The starting design was a nanobody that sat against its target, a peptidase A2 domain-containing protein from unclassified Candidatus Bathyarchaeota, using all three CDR loops. Every structure and outcome described here was computed, and no affinity was measured.

Target sequence: MIVKAEVTLKGLRGSEKCRALVDTGAIMTVVDRSLAEAIGVTYTSRKRSLTSATGHKLVGEIAIVRELTVEDEVLDYEKVLVVEFDGEVKKALRKLDVNDSIILGVTSVELASFLPDTTTGKLRKIEAFLF

Starting nanobody: QVQLQESGGGLVQAGGSLRLSCAASGRIDSLFGMGWFRQAPGKEREFVATVFLATGSTVYADFVKGRFTLSRDNAKNMVYLQMNSLKPEDTAVYYCGATRTFFNIKRVGSMNYWGQGTQVTVSS

Computed backbone of the complex, before any changes:
């Protein structure tokens, strides 16, 4: 099953609560520029590229979200990649019944102490190793 | 776990056609992308054509130039590659690949599952 999670992004100007696609092929959480601007993020002026689902190269800017909540776990000062999602990416996300402006990446999921569970389509909380 | 099984390869003269089939089984409901890659002797495996399963959108390598068509049968969990106007340089082992990643469905490195491959030989 496709894995989905409830997230809340809180920035300098606002917040957004939504259901996000979890993508283990994305290291960083990826946020559409319009959403990033709406909540207010802090840009680092560092850039990174990725290839979209339709094969187009996207160039994004690394930014910091003041607070990213993954399910019930809060992450402060979370690094994200801000890109302009094209219409094909947004259409694909809407067909998956998720928000069309965010894709939750592996580092955010693991920092929040979750693993994706493709059997249930949900995040599963993990126990930390004591040693 | 996903298993992929290719079929349909063979020997064909230049200008001819072949249809490759890939059957997918197992936990296929977690896949975002599926399609075809090829590897000629002494070369790296390269992208040929993939479909983004959420939308049905297909992408093709530039060298295909309209000669190949990727299609699928969702009821049978099958992906097909119709190869027309085949050239000797199309000679390769063709692999079905599948990925659980939303991005980069054209990349060899993004594939989580591979079939065993089917040989396509195009004689001049």
């Amino acid at each position: 099953m496709i894995v989905k999670a409830e997230v809340t992004l809180k920035g300098l100007r606002g917040s957004e609560k939504c259901r996000a696609l979890v993508d283990t092929g994305a290291i960083m959480t990826v946020v559409d520029r319009s959403l990033a601007e709406a909540i207010g993020v802090t840009y680092t002026s560092r850039k990174r590229s990725l290839t979209s689902a339709t094969g187009h190269k996207l160039v994004g800017e690394i930014a910091i979200v003041r607070e990213l909540t993954v399910e019930d776990e809060v992450l402060d000062y979370e690094k994200v990649l801000v890109v302009e999602f094209d219409g094909e990416v947004k259409k694909a996300l809407r067909k998956l019944d998720v928000n069309d402006s965010i894709i939750l990446g592996v580092t955010s999921v693991e920092l929040a102490s979750f693993l994706p569970d493709t059997t249930t389509g949900k995040l599963r909380k993990i126990e930390a190793f004591l040693f | 776990q996903v298993q992929l099984q290719e079929s349909g390869g063979g020997l064909v003269q230049a200008g001819g056609s072949l249809r490759l089939s890939c059957a997918a089984s197992g936990r296929i409901d977690s896949l975002f992308g599926m399609g075809w890659f090829r590897q000629a002797p002494g070369k790296e495996r390269e992208f040929v054509a993939t479909v983004f399963l959420a939308t049905g959108s297909t992408v093709y390598a530039d060298f295909v130039k309209g000669r190949f068509t990727l299609s699928r049968d969702n009821a049978k969990n099958m992906v097909y590659l119709q190869m027309n106007s085949l050239k000797p340089e199309d000679t390769a082992v063709y692999y079905c690949g599948a990925t659980r990643t939303f991005f980069n469905i054209k990349r060899v490195g993004s594939m989580n599952y591979w079939g065993q491959g089917t040989q396509v030989t195009v004689s001049s």

Residues are numbered sequentially along each chain, without an antibody numbering scheme. In the binder's CDR3, Phe102 lay among target residues including Leu21, Val89, Ala92 and Leu93, its backbone hydrogen-bonded to Asp23. Its neighbour Phe103 met the target's Leu50, Ser52 and Ile103. In CDR2, Phe52 and Thr55 leaned on a target helix at Ala92, while CDR1 placed Phe32 against the target's Ile2 and Leu21.

## Trial 1: Four changes in CDR2 and CDR3

With F52P/V59K/F102Y/F103L, predicted affinity fell sharply. All four original residues had touched the target, three of them through phenylalanine rings, and the variant could not be placed reliably. Lost aromatic packing or a proline-distorted CDR2 may have contributed. The starting design remained the template, the best design so far and the basis for the next trial.

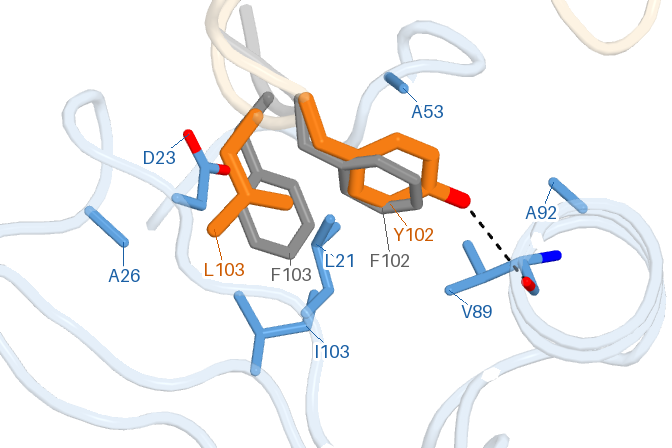
F102Y and F103L are shown with old side chains in gray, new ones in orange, and target residues including Leu21, Asp23 and Ile103 in blue. Only one of the repeated predictions is pictured each time, with dashes for its possible hydrogen bonds; the text follows the consensus of the predictions, so the two can differ.

## Trial 2: Methionine at 52

F52M outperformed the template in silico and replaced it. Phenylalanine had touched the target's Ala53 and Ala92, whereas the flexible methionine kept only Ala53. The binder's Ala54 picked up target Ala92, and its Thr55 reached target Lys91. This resettling against the helix may have outweighed the hydrogen bonds lost to the target's Thr51 and Thr118.

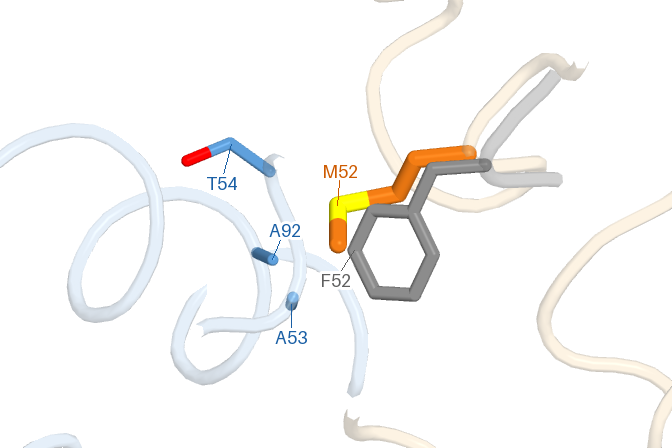
F52M appears beside the target's Ala53, Thr54 and Ala92.

## Trial 3: Changes in all three loops

F32Y/T55V/T101S/K106A was expected to reduce affinity and was set aside. Tyrosine at binder position 32 kept the target's Ile2 and Leu21 but lost Leu96, while Val55 traded target Lys91 for Lys95. In CDR3, Ser101 only grazed target Gly25, and Ala106 gave up the lysine's contact with target Gly55. Thinner packing was a plausible cause, though no single change could be blamed.

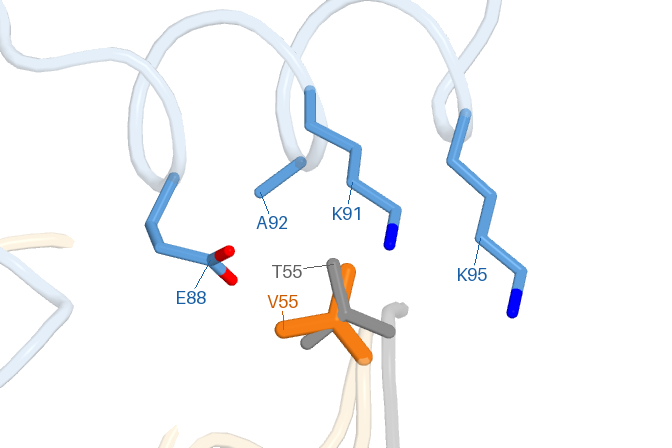
T55V is drawn with the target's Glu88, Lys91, Ala92 and Lys95.

## Trial 4: Tryptophan at 52, with three companions

Predicted affinity rose with M52W/T55V/K106A/R107S, which became the template. The pose shifted, and where methionine had touched only target Ala53, the broad tryptophan ring also covered Glu88, Val89 and Ala92 on the helix. The binder's Val55, with a methyl in place of threonine's hydroxyl, lay against target Ala92, Lys95 and Leu96. In CDR3, Ala106 met target Ala53 and Thr54, and Ser107 reached target Thr51, where arginine had found no lasting partner.

Fuller coverage of the helix probably helped. T55V and K106A had also appeared in the previous trial, so their own worth remained unclear.

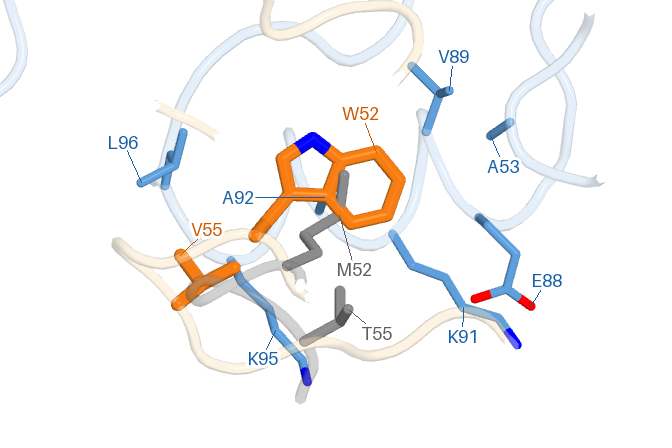
M52W and T55V are shown with target residues including Ala53, Val89, Ala92 and Leu96.

## Trial 5: Isoleucine at 55

V55I underperformed in silico, so valine stayed. The larger side chain still touched the target's Ala92 and Lys95 but lost Leu96, and CDR3 lost contacts with target Thr51 and Thr54. One extra carbon apparently disturbed how the binder sat, suggesting that fit mattered more here than added hydrophobic bulk.

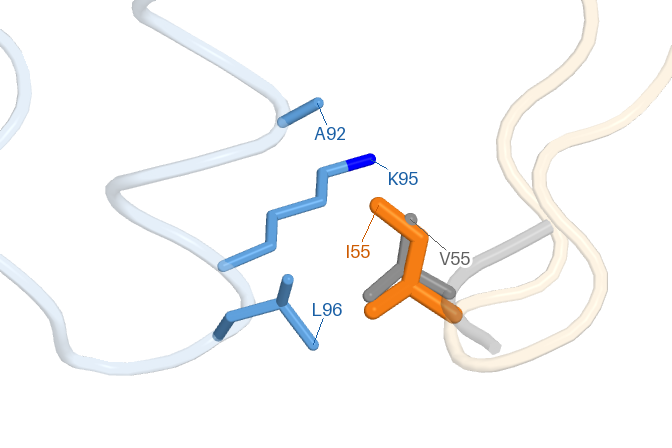
V55I appears with the target's Ala92, Lys95 and Leu96.

## Trial 6: Two threonines in CDR3

F103T/S107T brought a large fall in predicted affinity, and the template stood. The binder's Phe103 had occupied a hydrophobic patch formed by the target's Val83, Phe85, Val89 and Ile103. Threonine kept only Ile103 of these and formed hydrogen bonds with target Asp23, Gly25 and Ala53, which probably could not repay the loss of a buried ring. The binder's Thr107 also drew away from target Thr51.

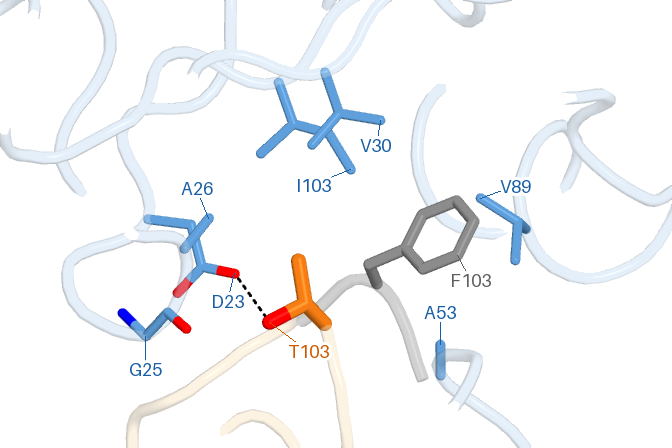
F103T is drawn among target residues including Asp23, Gly25, Val89 and Ile103.

## Trial 7: Position 32 and three CDR3 sites

F32L/T101V/F102Y/N104Y was expected to reduce affinity greatly and was dropped. In the template, the binder's Thr101 and Asn104 had hydrogen-bonded to the target backbone at Gly25 and Thr51, while Phe32 and Phe102 both touched target Asp23. The variant had no dependable modelled pose, leaving the cause unresolved.

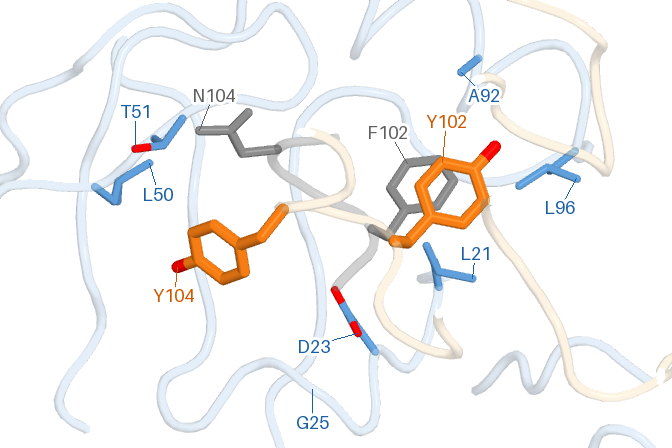
F102Y and N104Y are shown with target residues including Leu21, Asp23 and Thr51.

## Trial 8: Asparagine at 58, tyrosine at 102

T58N/F102Y underperformed the template by a wide margin in silico and was not kept. The binder's Thr58 had only brushed target Glu88, and asparagine made no stable contact, so position 102 was the likelier cause. Tyrosine stayed among the target's Leu21, Ala92, Leu93 and Leu96 and even hydrogen-bonded to the Ala92 backbone, though it lost packing against Asp23. Burying a hydroxyl in this leucine-lined pocket may have cost more than the bond returned.

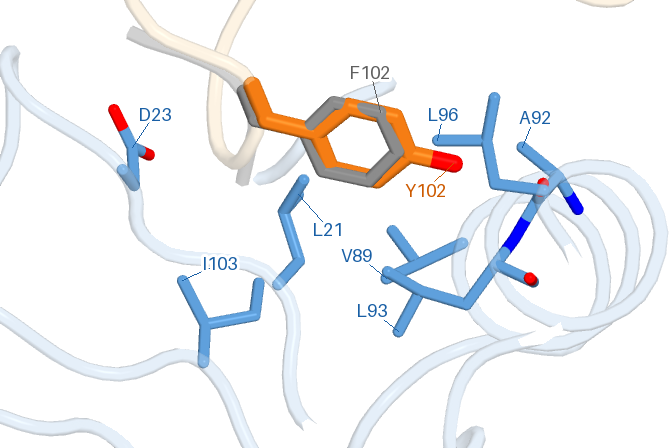
F102Y appears among target residues including Leu21, Ala92, Leu93 and Leu96.

## Trial 9: Aspartate at 57, leucine at 104

Predicted affinity rose substantially with S57D/N104L, and both changes entered the template. The binder's Ser57 had hydrogen-bonded to target Lys95, and the negatively charged aspartate now lay against that lysine and formed a salt bridge. Leu104 surrendered asparagine's hydrogen bond to target Thr51 and only skimmed that strand. Elsewhere, the binder's framework Phe47 gained contact with target Gly55. The charge pair was the most evident explanation, although neither change was tested alone.

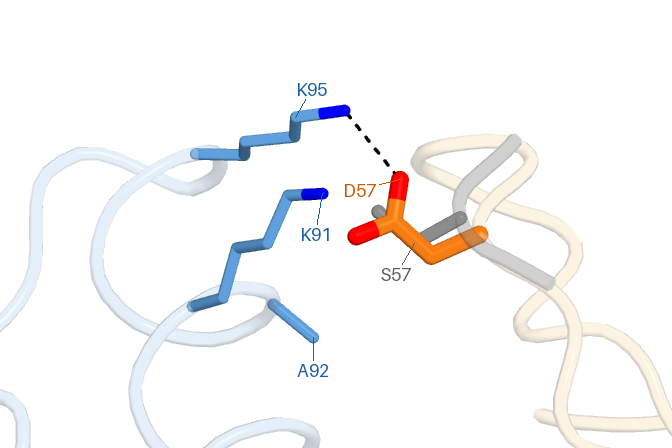
S57D is drawn beside the target's Lys91, Ala92 and Lys95.

## Trial 10: The adjacent phenylalanines

F102L/F103T sent predicted affinity steeply down, leaving the template as it was. The two binder rings had covered the target's leucine-lined pocket and the patch around its Phe85. No trustworthy pose emerged with the smaller side chains, plausibly because too little hydrophobic surface remained to seat CDR3.

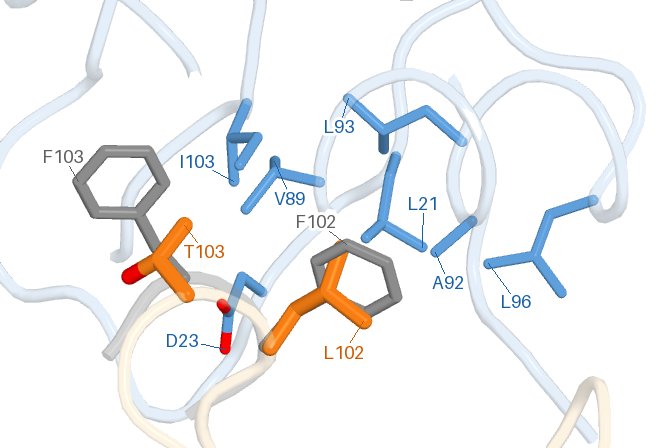
F102L and F103T are shown with target residues including Leu21, Val89, Leu93 and Ile103.

## Trial 11: Two glycines, a tyrosine and a valine

In silico, F32Y/F102G/I105V/S107G fell far short of the template and was discarded. Glycine removed the whole side chain that had rested on the target's Leu21, Leu93 and Leu96. The other changes affected binder residues that had touched target Ile2, Ala53 and Thr51. An emptied pocket and a floppier CDR3 were reasonable suspects, but the pose was too uncertain to tell.

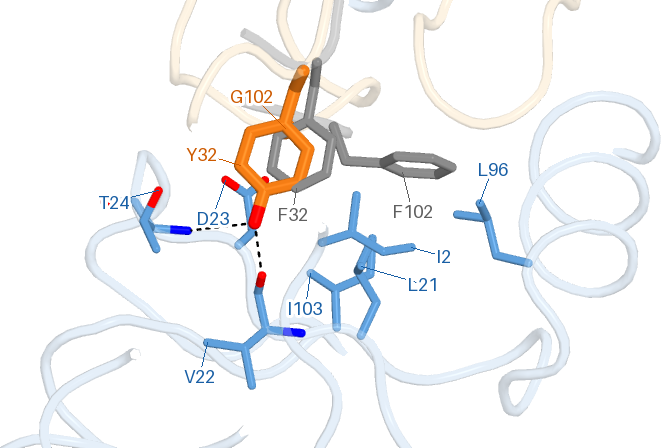
F32Y and F102G appear with target residues including Ile2, Leu21, Asp23 and Leu96.

## Trial 12: Three leucines and a glutamate

D29E/F32L/F102L/I105L was expected to reduce affinity markedly, so none of it was carried forward. The binder's Leu102 held target Leu21 and Leu93 but missed Ala92 and Leu96. Leu32 kept only target Ile2, Leu105 loosened from target Ala53, and Glu29 scarcely reached target Met1. The leucines preserved hydrophobic character but apparently lacked the shapes to cover the same surface.

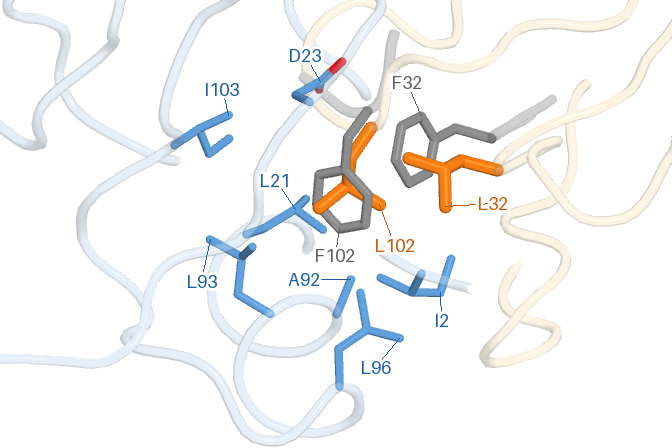
F102L and F32L are drawn with target residues including Ile2, Leu21, Ala92 and Leu93.

## Trial 13: Lysine at 100, leucine at 102

With R100K/F102L, predicted affinity dropped heavily, and the template was retained. The binder's Lys100 preserved arginine's backbone hydrogen bond to target Gly25. Leu102 again lost the target's Ala92 and Leu96, and neighbouring Phe103 lost its backbone bond to target Asp23. Because the change at 100 was conservative, this pointed to a pocket that needed the reach of the phenylalanine ring.

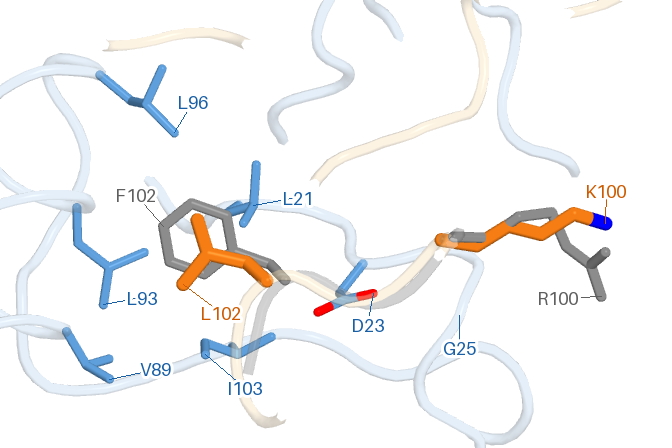
F102L and R100K are shown with target residues including Leu21, Gly25, Leu93 and Leu96.

## Trial 14: Leucine at 32, asparagine at 107

F32L/S107N underperformed in silico and was left behind. The binder's Phe32 had rested on target Ile2, Leu21 and Asp23, whereas leucine made only glancing contact with Ile2 and Asp23. Asn107 touched target Thr51, as serine had. Reduced CDR1 packing was the visible difference, but its effect could not be separated from that of the bulkier residue at 107.

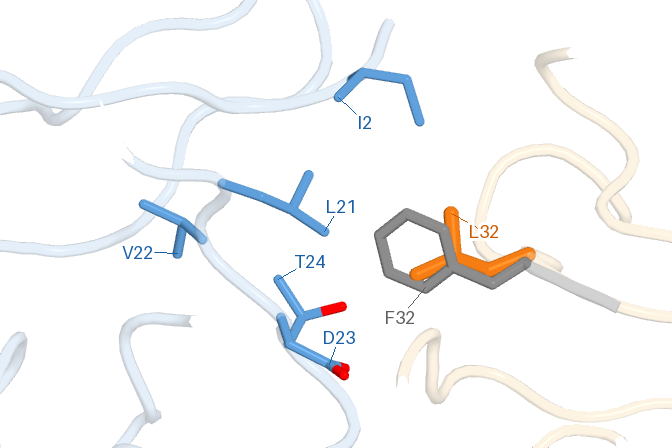
F32L appears beside target residues including Ile2, Leu21 and Asp23.

## Trial 15: Serine at 32, asparagine at 101

F32S/T101N was expected to enhance affinity and became the template. Serine gave up nearly all of the ring's contacts, just grazing target Asp23. The binder's Asn101 stayed against target Gly25 and hydrogen-bonded to its backbone, replacing threonine's bond to Asp23. Nearby, the binder's Phe103 exchanged target Val30 for Leu58, and CDR3 lost some backbone hydrogen bonds.

The contacts did not fully explain the gain. A ring at 32 was evidently dispensable alongside Asn101, so lost packing alone was a doubtful explanation for the previous trial.

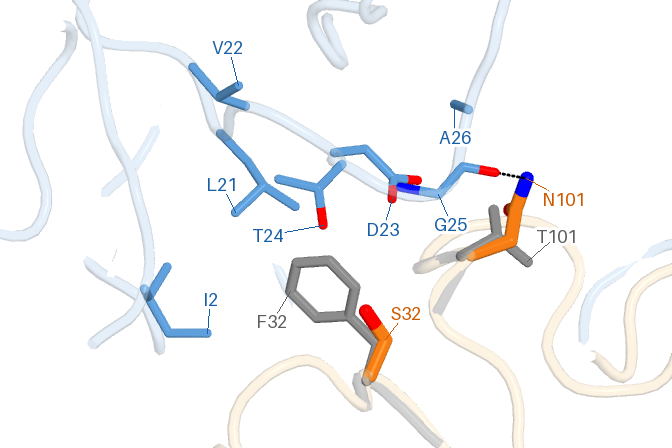
T101N and F32S are drawn with target residues including Ile2, Asp23 and Gly25.

## Trial 16: Position 30 and three CDR3 sites

Predicted affinity fell a long way with S30L/N101Y/F102N/S107P, and the template held. The changes replaced the asparagine bonded to target Gly25, swapped the pocket-filling ring for a polar amide, and introduced proline where serine had touched target Thr51. The binder's Ser30 had hardly engaged the target. Without a reliable pose, the damage could not be apportioned.

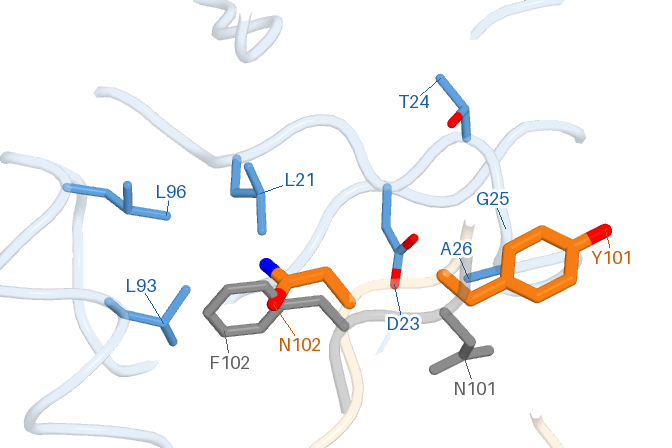
F102N and N101Y are shown with the variant laid onto the template's pose, near target Leu21, Asp23, Gly25 and Leu93.

## Trial 17: Proline at 55, aspartate at 102

V55P/F102D greatly underperformed in silico and was rejected. Both original binder residues had touched the target's Ala92 and Leu96, and the variant found no convincing placement. A charge would probably be costly to bury among leucines and near target Asp23, and proline may have strained CDR2.

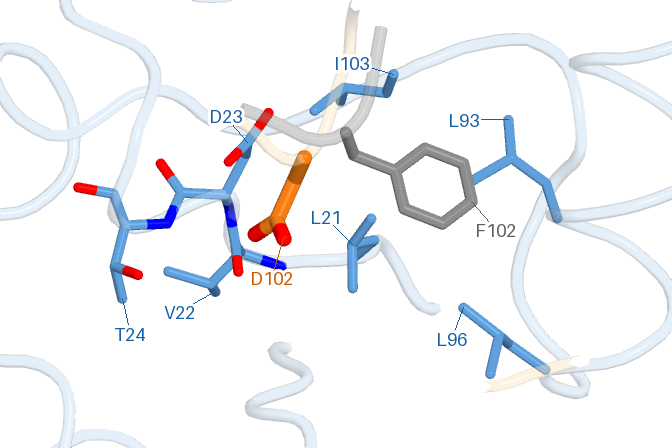
F102D is shown with the variant laid onto the template's pose, near target Leu21, Asp23, Leu93 and Leu96.

## The resulting design and what the target wanted

The best design came from trial 15 and far outperformed the start in silico, with a confidently predicted interface. Relative to the start, it carried F32S/F52W/T55V/S57D/T101N/N104L/K106A/R107S.

Final nanobody: QVQLQESGGGLVQAGGSLRLSCAASGRIDSLSGMGWFRQAPGKEREFVATVWLAVGDTVYADFVKGRFTLSRDNAKNMVYLQMNSLKPEDTAVYYCGATRNFFLIASVGSMNYWGQGTQVTVSS

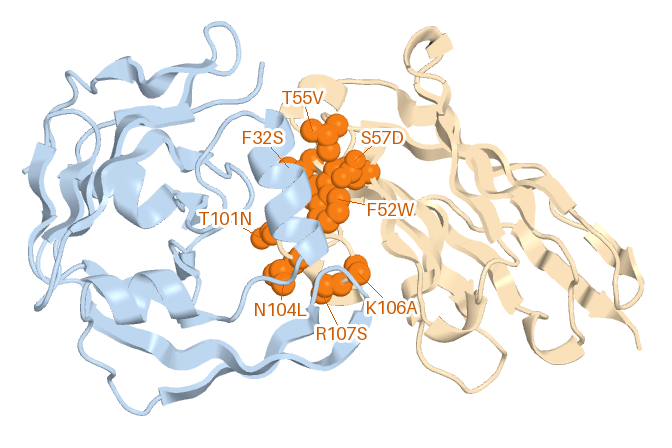
The whole final complex is shown with the target in pale blue, the binder in pale orange and the side chains that differ from the start as orange spheres.

Above all, the predictions favored two phenylalanines in the binder's CDR3. Phe102 filled the pocket of target Leu21, Ala92, Leu93 and Leu96, with its backbone bonded to Asp23, while Phe103 covered target Leu58, Val83, Phe85, Val89 and Ile103. Every variant that replaced either ring fared far worse, though each also carried another change.

Along the target helix, the predictions favored a broad aromatic residue at binder position 52, a compact valine at 55 and an acidic residue at 57 to pair with target Lys95. They also favored asparagine at 101, bonded to the target backbone, together with serine at 32, and small residues at 106 and 107. These gains came in combinations, so the individual contributions remained inferred.

The changes to avoid were smaller, hydroxyl-bearing or charged replacements for Phe102, loss of the ring at 103, and isoleucine at 55. New hydrogen bonds did not rescue predicted affinity when either CDR3 phenylalanine was replaced.